A tryptophan on one of the target's strands is the hub of this site, with both CDR1 and CDR3 of the nanobody gathered around it. The target is a DUF4268 domain-containing protein from Mammaliicoccus. Every complex here is modeled, so structures and binding outcomes alike are predictions rather than measurements.

Target sequence: MTSNQKKIYSVFARLFEEFKVSDQRCWLEIDRNKNGIAINFTHWHDSYESNNKWIAIYENHPESFERLKNHMVEVMRGKALIKKGL

Starting nanobody: QVQLQESGGGLVQPGGSLRLSCAASGFTFSYYNMYWVRQAPEKGLEWVSTINPNGRAKYYKDSVKGRFTVSRDNAKNTLYLQMNSLKPEDAAQYYCAKSDGVTYDGSDDDDPDDYRGQGTQVTVSS

This is the structural model for those sequences.
């Protein structure tokens, strides 16, 4: 298991703990494919034009893990909507 | 360049069925959530259904749940909407859309709404 894989699995575990207690309408998904591990988070809310917005975390971009995880946690706690520029 | 082309609309009687298709090009189709929205006269854009990249997770507006089925064929870059038990309130211009997500590049963004096709008309007559 690579260092990036250990880190992204740890990120997913943290997100899953928030998901279990969240009251938000969302998907939290982990995907294994030829390009590696990805985490996908989709949030449903009427404030979005298309009723939903999503964030992805990719194994090969570990510099983004903490920033994107923290925002997903805020969204799952009902404190923020997904926005670009994270 | 992202291109989305809807087809399969038409005139149908209440209780009838239609199958909409959306041909996608200009992006890696299998990476994206895809969704259907619709717009009826004098109404705003209304979300109908979303499907995740691998096609296994699907979500529907309550009023269409049980009647509509979203699906995708990633080998053909095509999104589908099977519409059964159509009602007059389902009459609308239907659009498929590519959801533009947020990821590692942190793009600061006045980036416009998700891309939509030209749409296909569904008419339900009594």
């Amino acid at each position: 298991m690579t260092s990036n894989q250990k880190k992204i699995y740890s990120v997913f575990a943290r997100l899953f703990e928030e998901f279990k207690v969240s009251d938000q309408r969302c998907w939290l998904e982990i995907d294994r494919n030829k390009n590696g591990i990805a985490i996908n988070f989709t949030h449903w809310h009427d404030s979005y034009e298309s009723n939903n917005k999503w964030i992805a975390i990719y194994e090969n971009h570990p510099e983004s893990f903490e920033r994107l995880k923290n925002h997903m946690v805020e969204v799952m706690r009902g404190k923020a909507l997904i926005k670009k520029g994270l | 360049q992202v291109q989305l082309q809807e087809s399969g609309g038409g005139l149908v009687q209440p209780g009838g069925s239609l199958r909409l298709s959306c041909a996608a090009s200009g992006f890696t189709f299998s990476y994206y959530n895809m969704y259907w929205v619709r717009q009826a006269p004098e109404k705003g854009l209304e979300w109908v259904s979303t499907i995740n990249p691998n096609g296994r997770a699907k979500y529907y507006k309550d009023s269409v749940k049980g009647r509509f089925t979203v699906s995708r064929d990633n080998a053909k870059n095509t999104l589908y909407l099977q519409m059964n038990s159509l009602k007059p309130e389902d009459a609308a211009q239907y659009y498929c859309a590519k959801s533009d997500g947020v990821t590692y590049d942190g793009s600061d963004d006045d980036d416009p709404d998700d891309y939509r096709g030209q749409g296909t008309q569904v008419t339900v007559s009594s």

Numbering is sequential along each chain, with no antibody scheme. The tryptophan is target W54, and CDR3 pairs with its strand through backbone hydrogen bonds, while CDR2 covers target W27, E29 and W44. Each step makes replacements in the running best, initially the starting nanobody.

## Step 1: S99Q/G106D

In CDR3, S99 hydrogen-bonds to target W54, while G106 only grazes target G85 and L86. By the model's reckoning, the S99Q/G106D variant is a stronger binder than the running best, and both replacements carry forward.

Q99 reaches target S50 and N52 with hydrogen bonds and lies against W54. D106 forms a salt bridge with target R67, contacts K84 and pairs with the G85 backbone. Either could explain the gain, which comes despite binder T103 losing its hold on target A56.

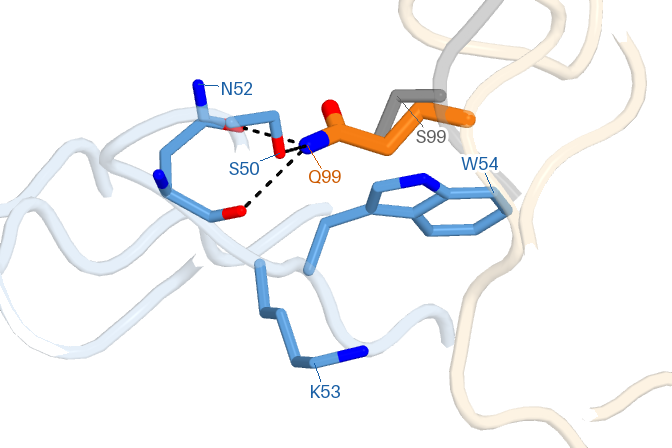
S99Q, with the old side chain in gray, the new one in orange and target S50, N52, K53 and W54 in blue. Dashes in these pictures mark polar contacts in a single prediction; only those that persist from model to model count as bonds in the text.

## Step 2: A57L

A57 in CDR2 rests on target W27. Put simply, A57L is predicted to make this binder stick about as tightly as before, and it is not kept. Leucine also reaches target E29, but the extra contact apparently adds little.

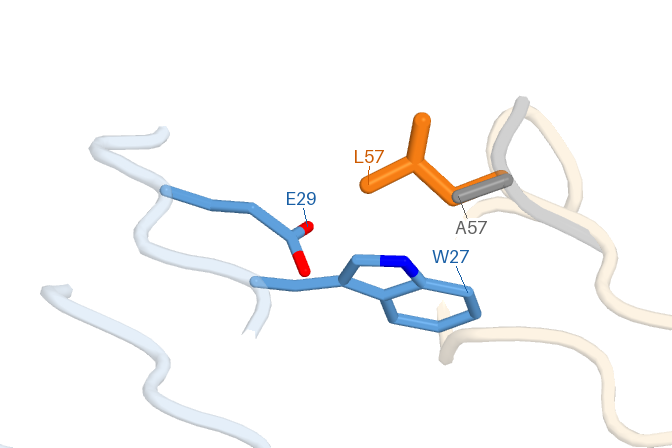
A57L beside target W27 and E29.

## Step 3: Q99E/D106S

Q99 hydrogen-bonds to target S50 and N52, and D106 pairs with target R67. With Q99E/D106S in place, the modeled target is engaged worse than by the running best, which stands.

E99 still contacts target W54 but loses the bonds to S50 and N52, perhaps because a carboxylate cannot donate hydrogen bonds as an amide does. S106 gives up the salt bridge. Either loss could be responsible.

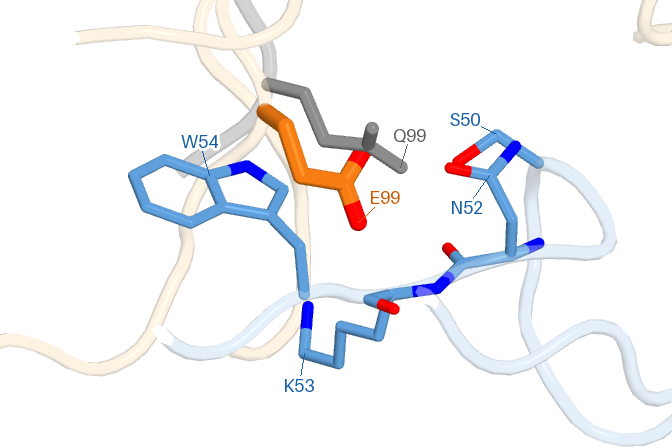
Q99E among target S50, N52, K53 and W54.

## Step 4: V102A/D108R

In CDR3, V102 nestles against target I55, I82 and K84, while D108 brushes target G85. When V102A/D108R is introduced, the computed complex is weaker, so the pair is dropped.

A102 keeps the backbone pairing but no longer reaches target I82 or K84, and R108 finds no lasting partner. Lost hydrophobic packing is a likely cause, though the charge reversal may contribute.

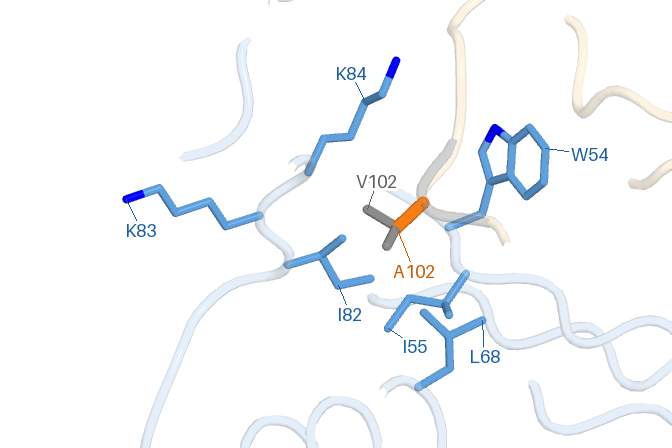
V102A near target I55, I82 and K84.

## Step 5: Y104M

Y104 in CDR3 lies against target Y58 and H61, and its backbone hydrogen-bonds to target R67. The interface after Y104M is predicted to be far less stable, and tyrosine stays.

The variant cannot be placed reliably, so there are no new contacts to read. A flexible methionine probably substitutes poorly for a flat ring among aromatic neighbors.

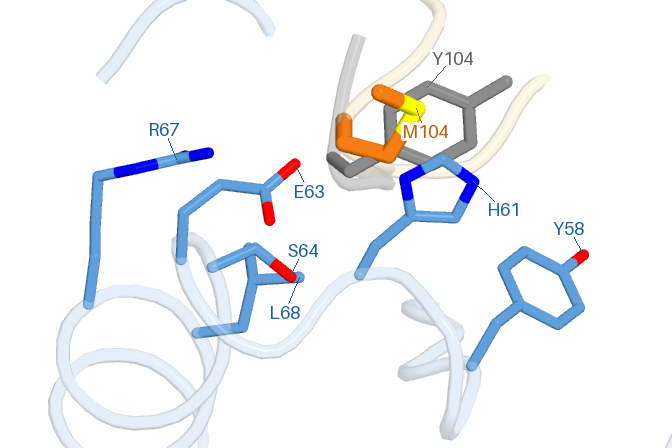
Y104M near target Y58, H61 and R67.

## Step 6: N52Y/V102K

Binder N52 in CDR2 touches target W27 and hydrogen-bonds to E29, while V102 contacts target I55, I82 and K84. If N52Y/V102K goes ahead, the running best is expected to be by far the better binder, so it stays.

No dependable binding geometry emerges. Lysine would put a charge beside two isoleucines and another lysine, and tyrosine may be too large for the asparagine's place, but the effects cannot be separated.

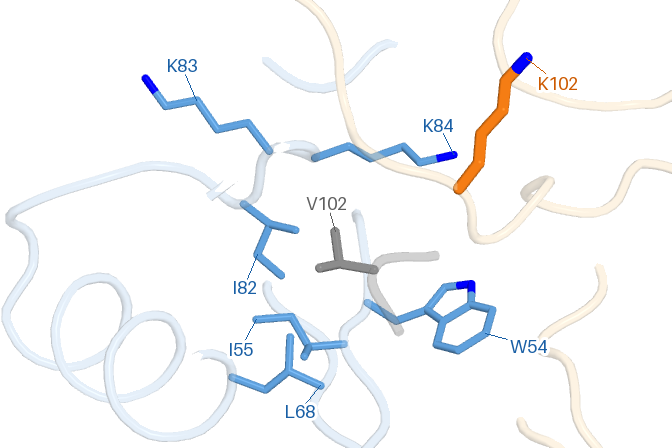
V102K laid onto the earlier design's pose, near target I55, I82 and K84.

## Step 7: Y31E/A57L

Y31 in CDR1 touches and hydrogen-bonds to target N35, and A57 sits on target W27. By the model's reckoning, the Y31E/A57L variant is about as good a binder as the running best, and it is not adopted.

E31 hardly reaches target N35, while L57 again adds target E29. The tyrosine's contacts therefore look dispensable.

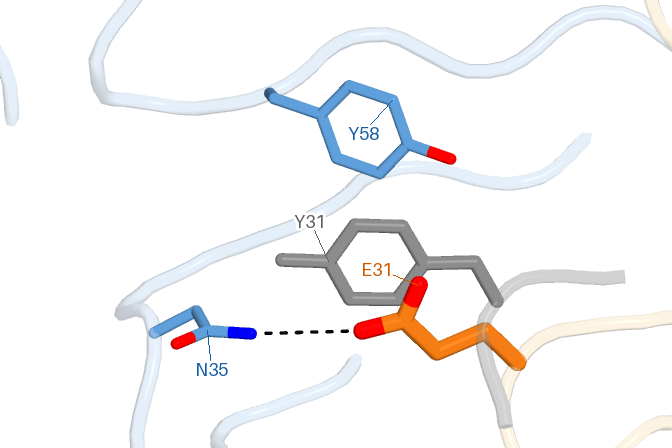
Y31E with target N35 and Y58.

## Step 8: G101P

G101 in CDR3 makes only glancing contact with target W54 and K84. Put simply, G101P makes this binder stick much more tightly in the model, and it joins the running best.

Proline presses against target W54, I55 and A56, and binder T103 regains its hydrogen bond to the A56 backbone. The ring probably fills empty space while stiffening the loop just where it pairs with the target strand.

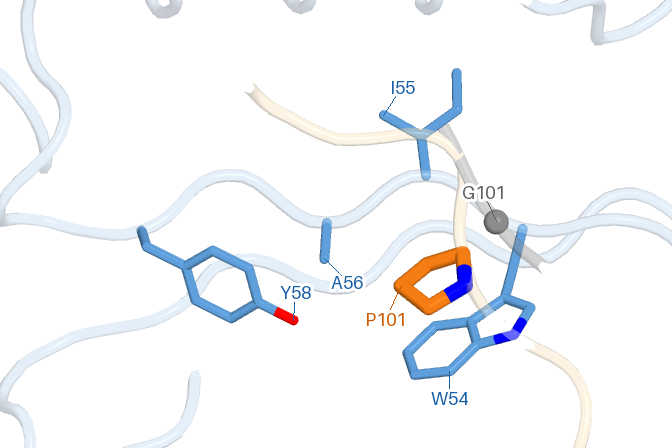
G101P alongside target W54, I55, A56 and Y58.

## Step 9: P101V/Y104L

P101 covers target W54, I55 and A56, and Y104 meets target Y58 and H61. With P101V/Y104L in place, the target is predicted to be engaged far worse, and neither is kept.

The model settles on no trustworthy arrangement. Both new side chains are hydrophobic, which suggests that shape matters at one or both positions.

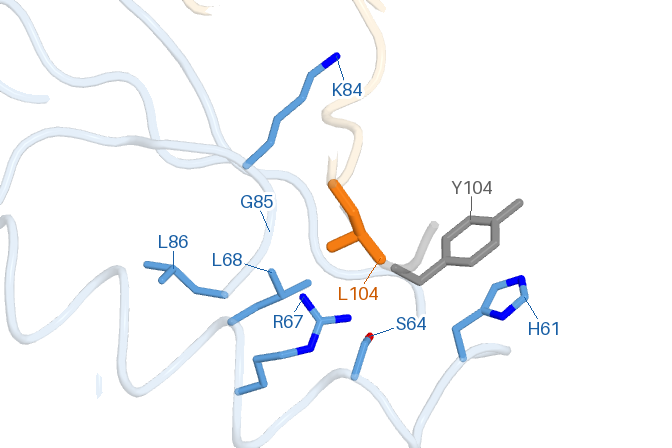
Y104L laid onto the earlier design's pose, near target H61, S64, R67 and L68.

## Step 10: A57I/T103Y

A57 touches target W27, while T103 in CDR3 contacts target A56 and Y58 and hydrogen-bonds to the A56 backbone. The modeled interface after A57I/T103Y is far less stable, so the running best holds.

I57 makes the contacts leucine made. Y103 still touches target A56 and Y58 but lacks the hydrogen bond, making it the likelier culprit, though this step does not isolate it.

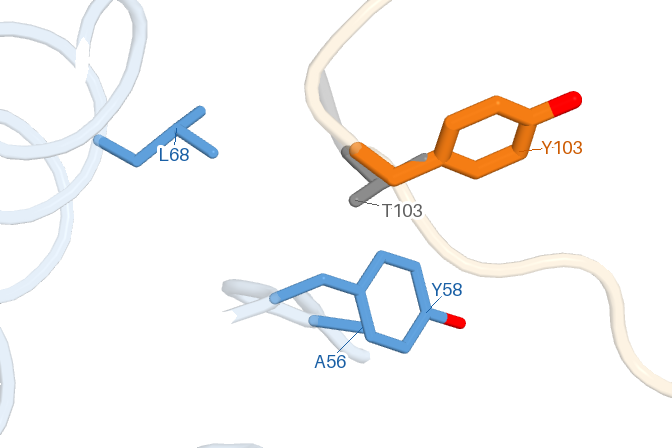
T103Y with target A56, Y58 and L68.

## Step 11: T103N

Here T103, with its contacts to target A56 and Y58, is replaced alone. If T103N goes ahead, the running best will be much the better binder by prediction, so threonine remains.

N103 keeps the hydrogen bond to target A56 but shifts its packing to L68. Meanwhile, binder V102 loses its backbone bond to target A56, and Y104 leaves target H61. The hydrogen bond alone seems insufficient, and threonine's compact, branched shape may keep its neighbors seated.

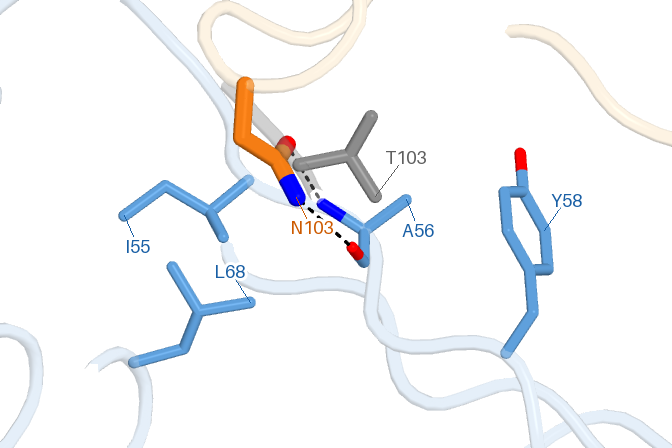
T103N with target I55, A56, Y58 and L68.

## Step 12: A57L/D100E

A57 lies on target W27, and D100 in CDR3 skims target W54. In the model, A57L/D100E outperforms the running best as a binder, and both replacements carry forward.

L57 spans target W27 and E29, E100 still only skims target W54, and some contacts elsewhere disappear. The contacts do not explain the gain. A57L alone was neutral, but in an earlier background, so the credit remains uncertain.

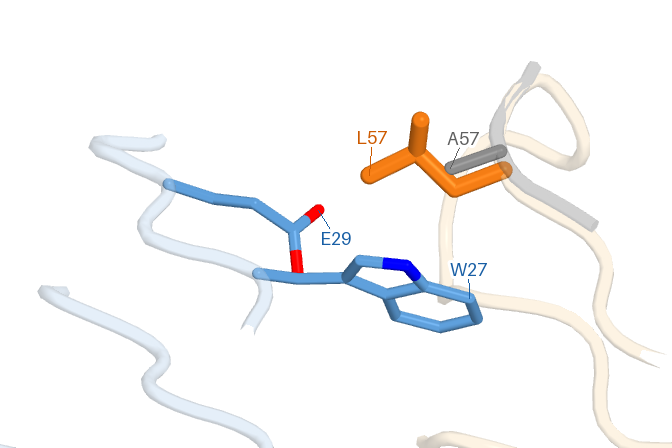
A57L next to target W27 and E29.

## Step 13: T50Q/Y59T

Both CDR2 residues lean on target W44, with T50 hydrogen-bonding to target N52 and Y59 to target R25. By the model's reckoning, the T50Q/Y59T variant is a weaker binder than the running best, and it is set aside.

Q50 keeps its partners, and both new residues touch target W27. However, T59 falls short of target R25, and binder Q99 loses its backbone bond to target W54. Those losses may outweigh the added packing.

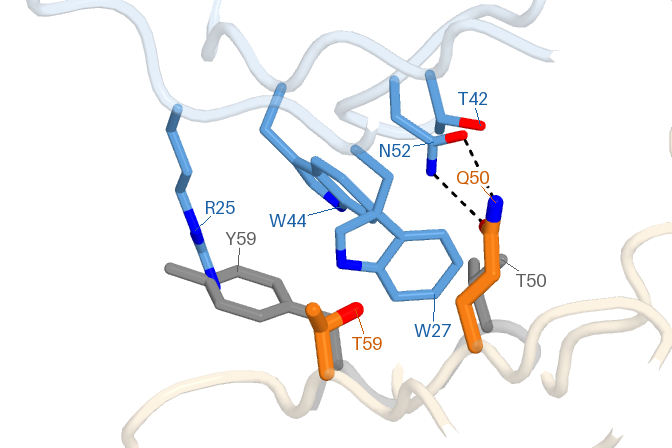
T50Q/Y59T among target R25, W27, W44 and N52.

## Step 14: Y31T/N33L

In CDR1, Y31 contacts target N33 and N35, while the binder's own N33 hydrogen-bonds to target T42 and touches W54. Put simply, Y31T/N33L is expected to leave this binder sticking much as before, and the running best is unchanged.

T31 retains only target N33, and L33 rests against target T42 and W54. Nonpolar contact may compensate for the missing hydrogen bond.

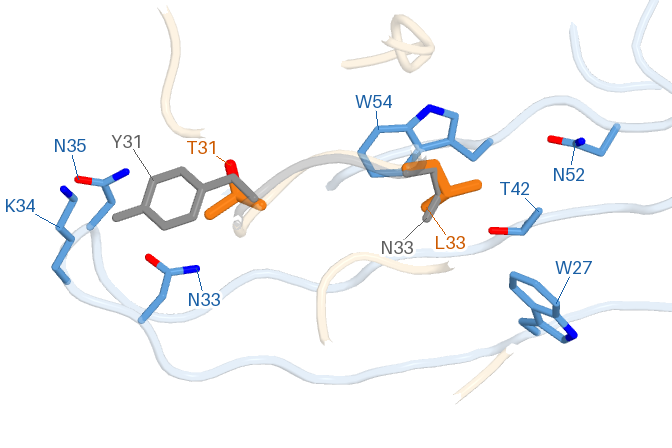
Y31T/N33L near target N33, N35, T42 and W54.

## Step 15: Q99S/T103F

Q99 hydrogen-bonds to target N52 and W54, and T103 to the target A56 backbone. With Q99S/T103F in place, the computed engagement of the target is worse, so both are discarded.

S99 bonds to target W54 but not N52. F103 preserves the packing yet has no hydroxyl to offer target A56, and binder D106 loses its salt bridge. The missing polar contacts plausibly account for the decline.

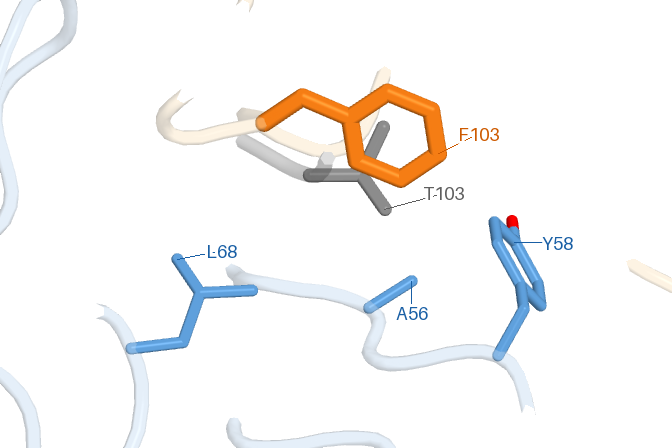
T103F with target A56, Y58 and L68.

## Step 16: P101G

P101 now sits against target W54 and A56. When P101G is introduced, the predicted complex is far weaker, and proline is retained. Glycine again scarcely meets target W54 and K84, mirroring step 8 and supporting a role for the ring's packing and rigidity.

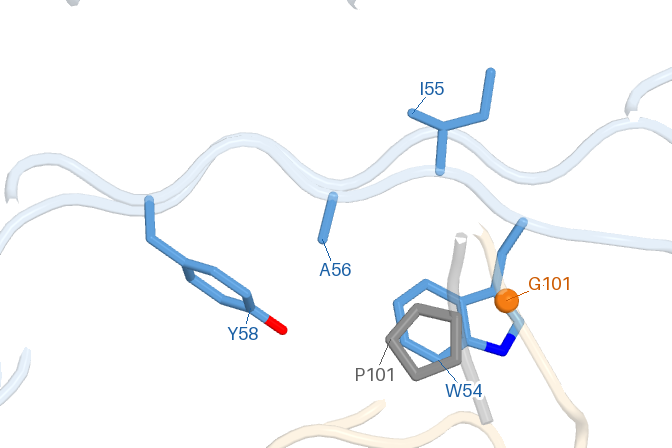
P101G alongside target W54, I55, A56 and Y58.

## Step 17: Y31F/N52Y

Y31 touches target N33 and N35, while binder N52 contacts target W27 and hydrogen-bonds to E29. The interface after Y31F/N52Y is modeled as far less stable, and the pair is rejected.

F31 makes only faint contact. Y52 keeps target W27 but loses E29, and binder W47 and T50 come off target W44. Since position 31 has tolerated other replacements, bulk at 52 is the likelier problem, though N52Y is never tested alone.

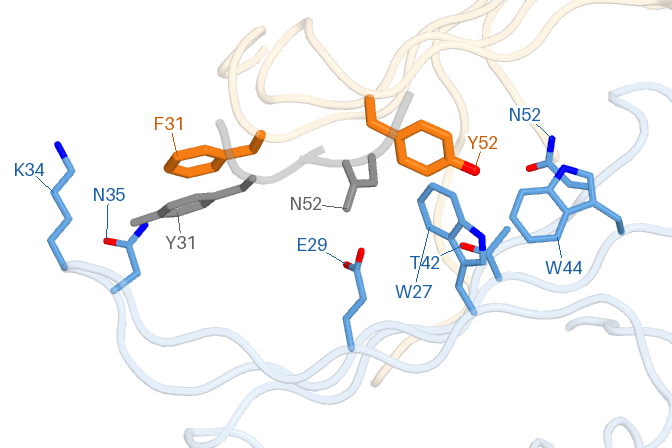
Y31F/N52Y near target W27, E29, N35 and W44.

## What this target wants

The overall best is the step 12 design, carrying A57L/S99Q/D100E/G101P/G106D. It is predicted to bind far better than the start, with a confidently modeled interface.

Final sequence: QVQLQESGGGLVQPGGSLRLSCAASGFTFSYYNMYWVRQAPEKGLEWVSTINPNGRLKYYKDSVKGRFTVSRDNAKNTLYLQMNSLKPEDAAQYYCAKQEPVTYDDSDDDDPDDYRGQGTQVTVSS

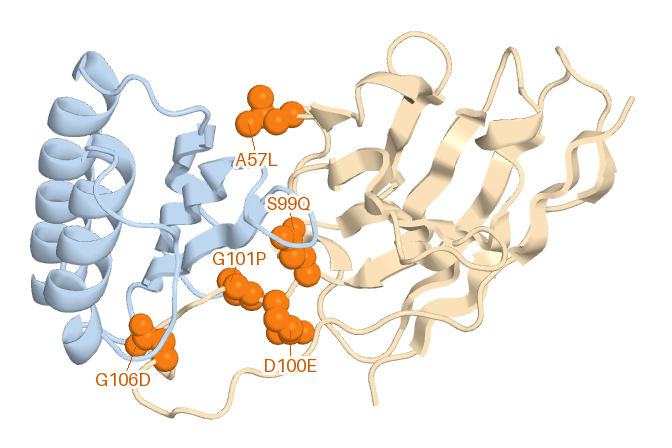
The whole final complex, with the target in pale blue, the binder in pale orange and side chains that differ from the start as orange spheres.

The predictions favor a CDR3 that fits closely along the target strand from W54 to Y58. Single replacements give the clearest support for a rigid proline at binder position 101, a compact, hydrogen-bonding threonine at 103 and an aromatic tyrosine at 104. Paired replacements suggest a long amide at 99, a branched hydrophobic residue at 102 and an acid at 106 facing target R67.

In CDR2, the predictions lean toward a small amide at 52 for target E29 and a tyrosine at 59 for target R25. Binder positions 31, 33 and 57 look more forgiving, and L57 with E100 is favored as a pair. The things to avoid are glycine at 101, larger side chains at 103 and loss of the ring at 104, and probably also positive charge at 102 and bulk at 52.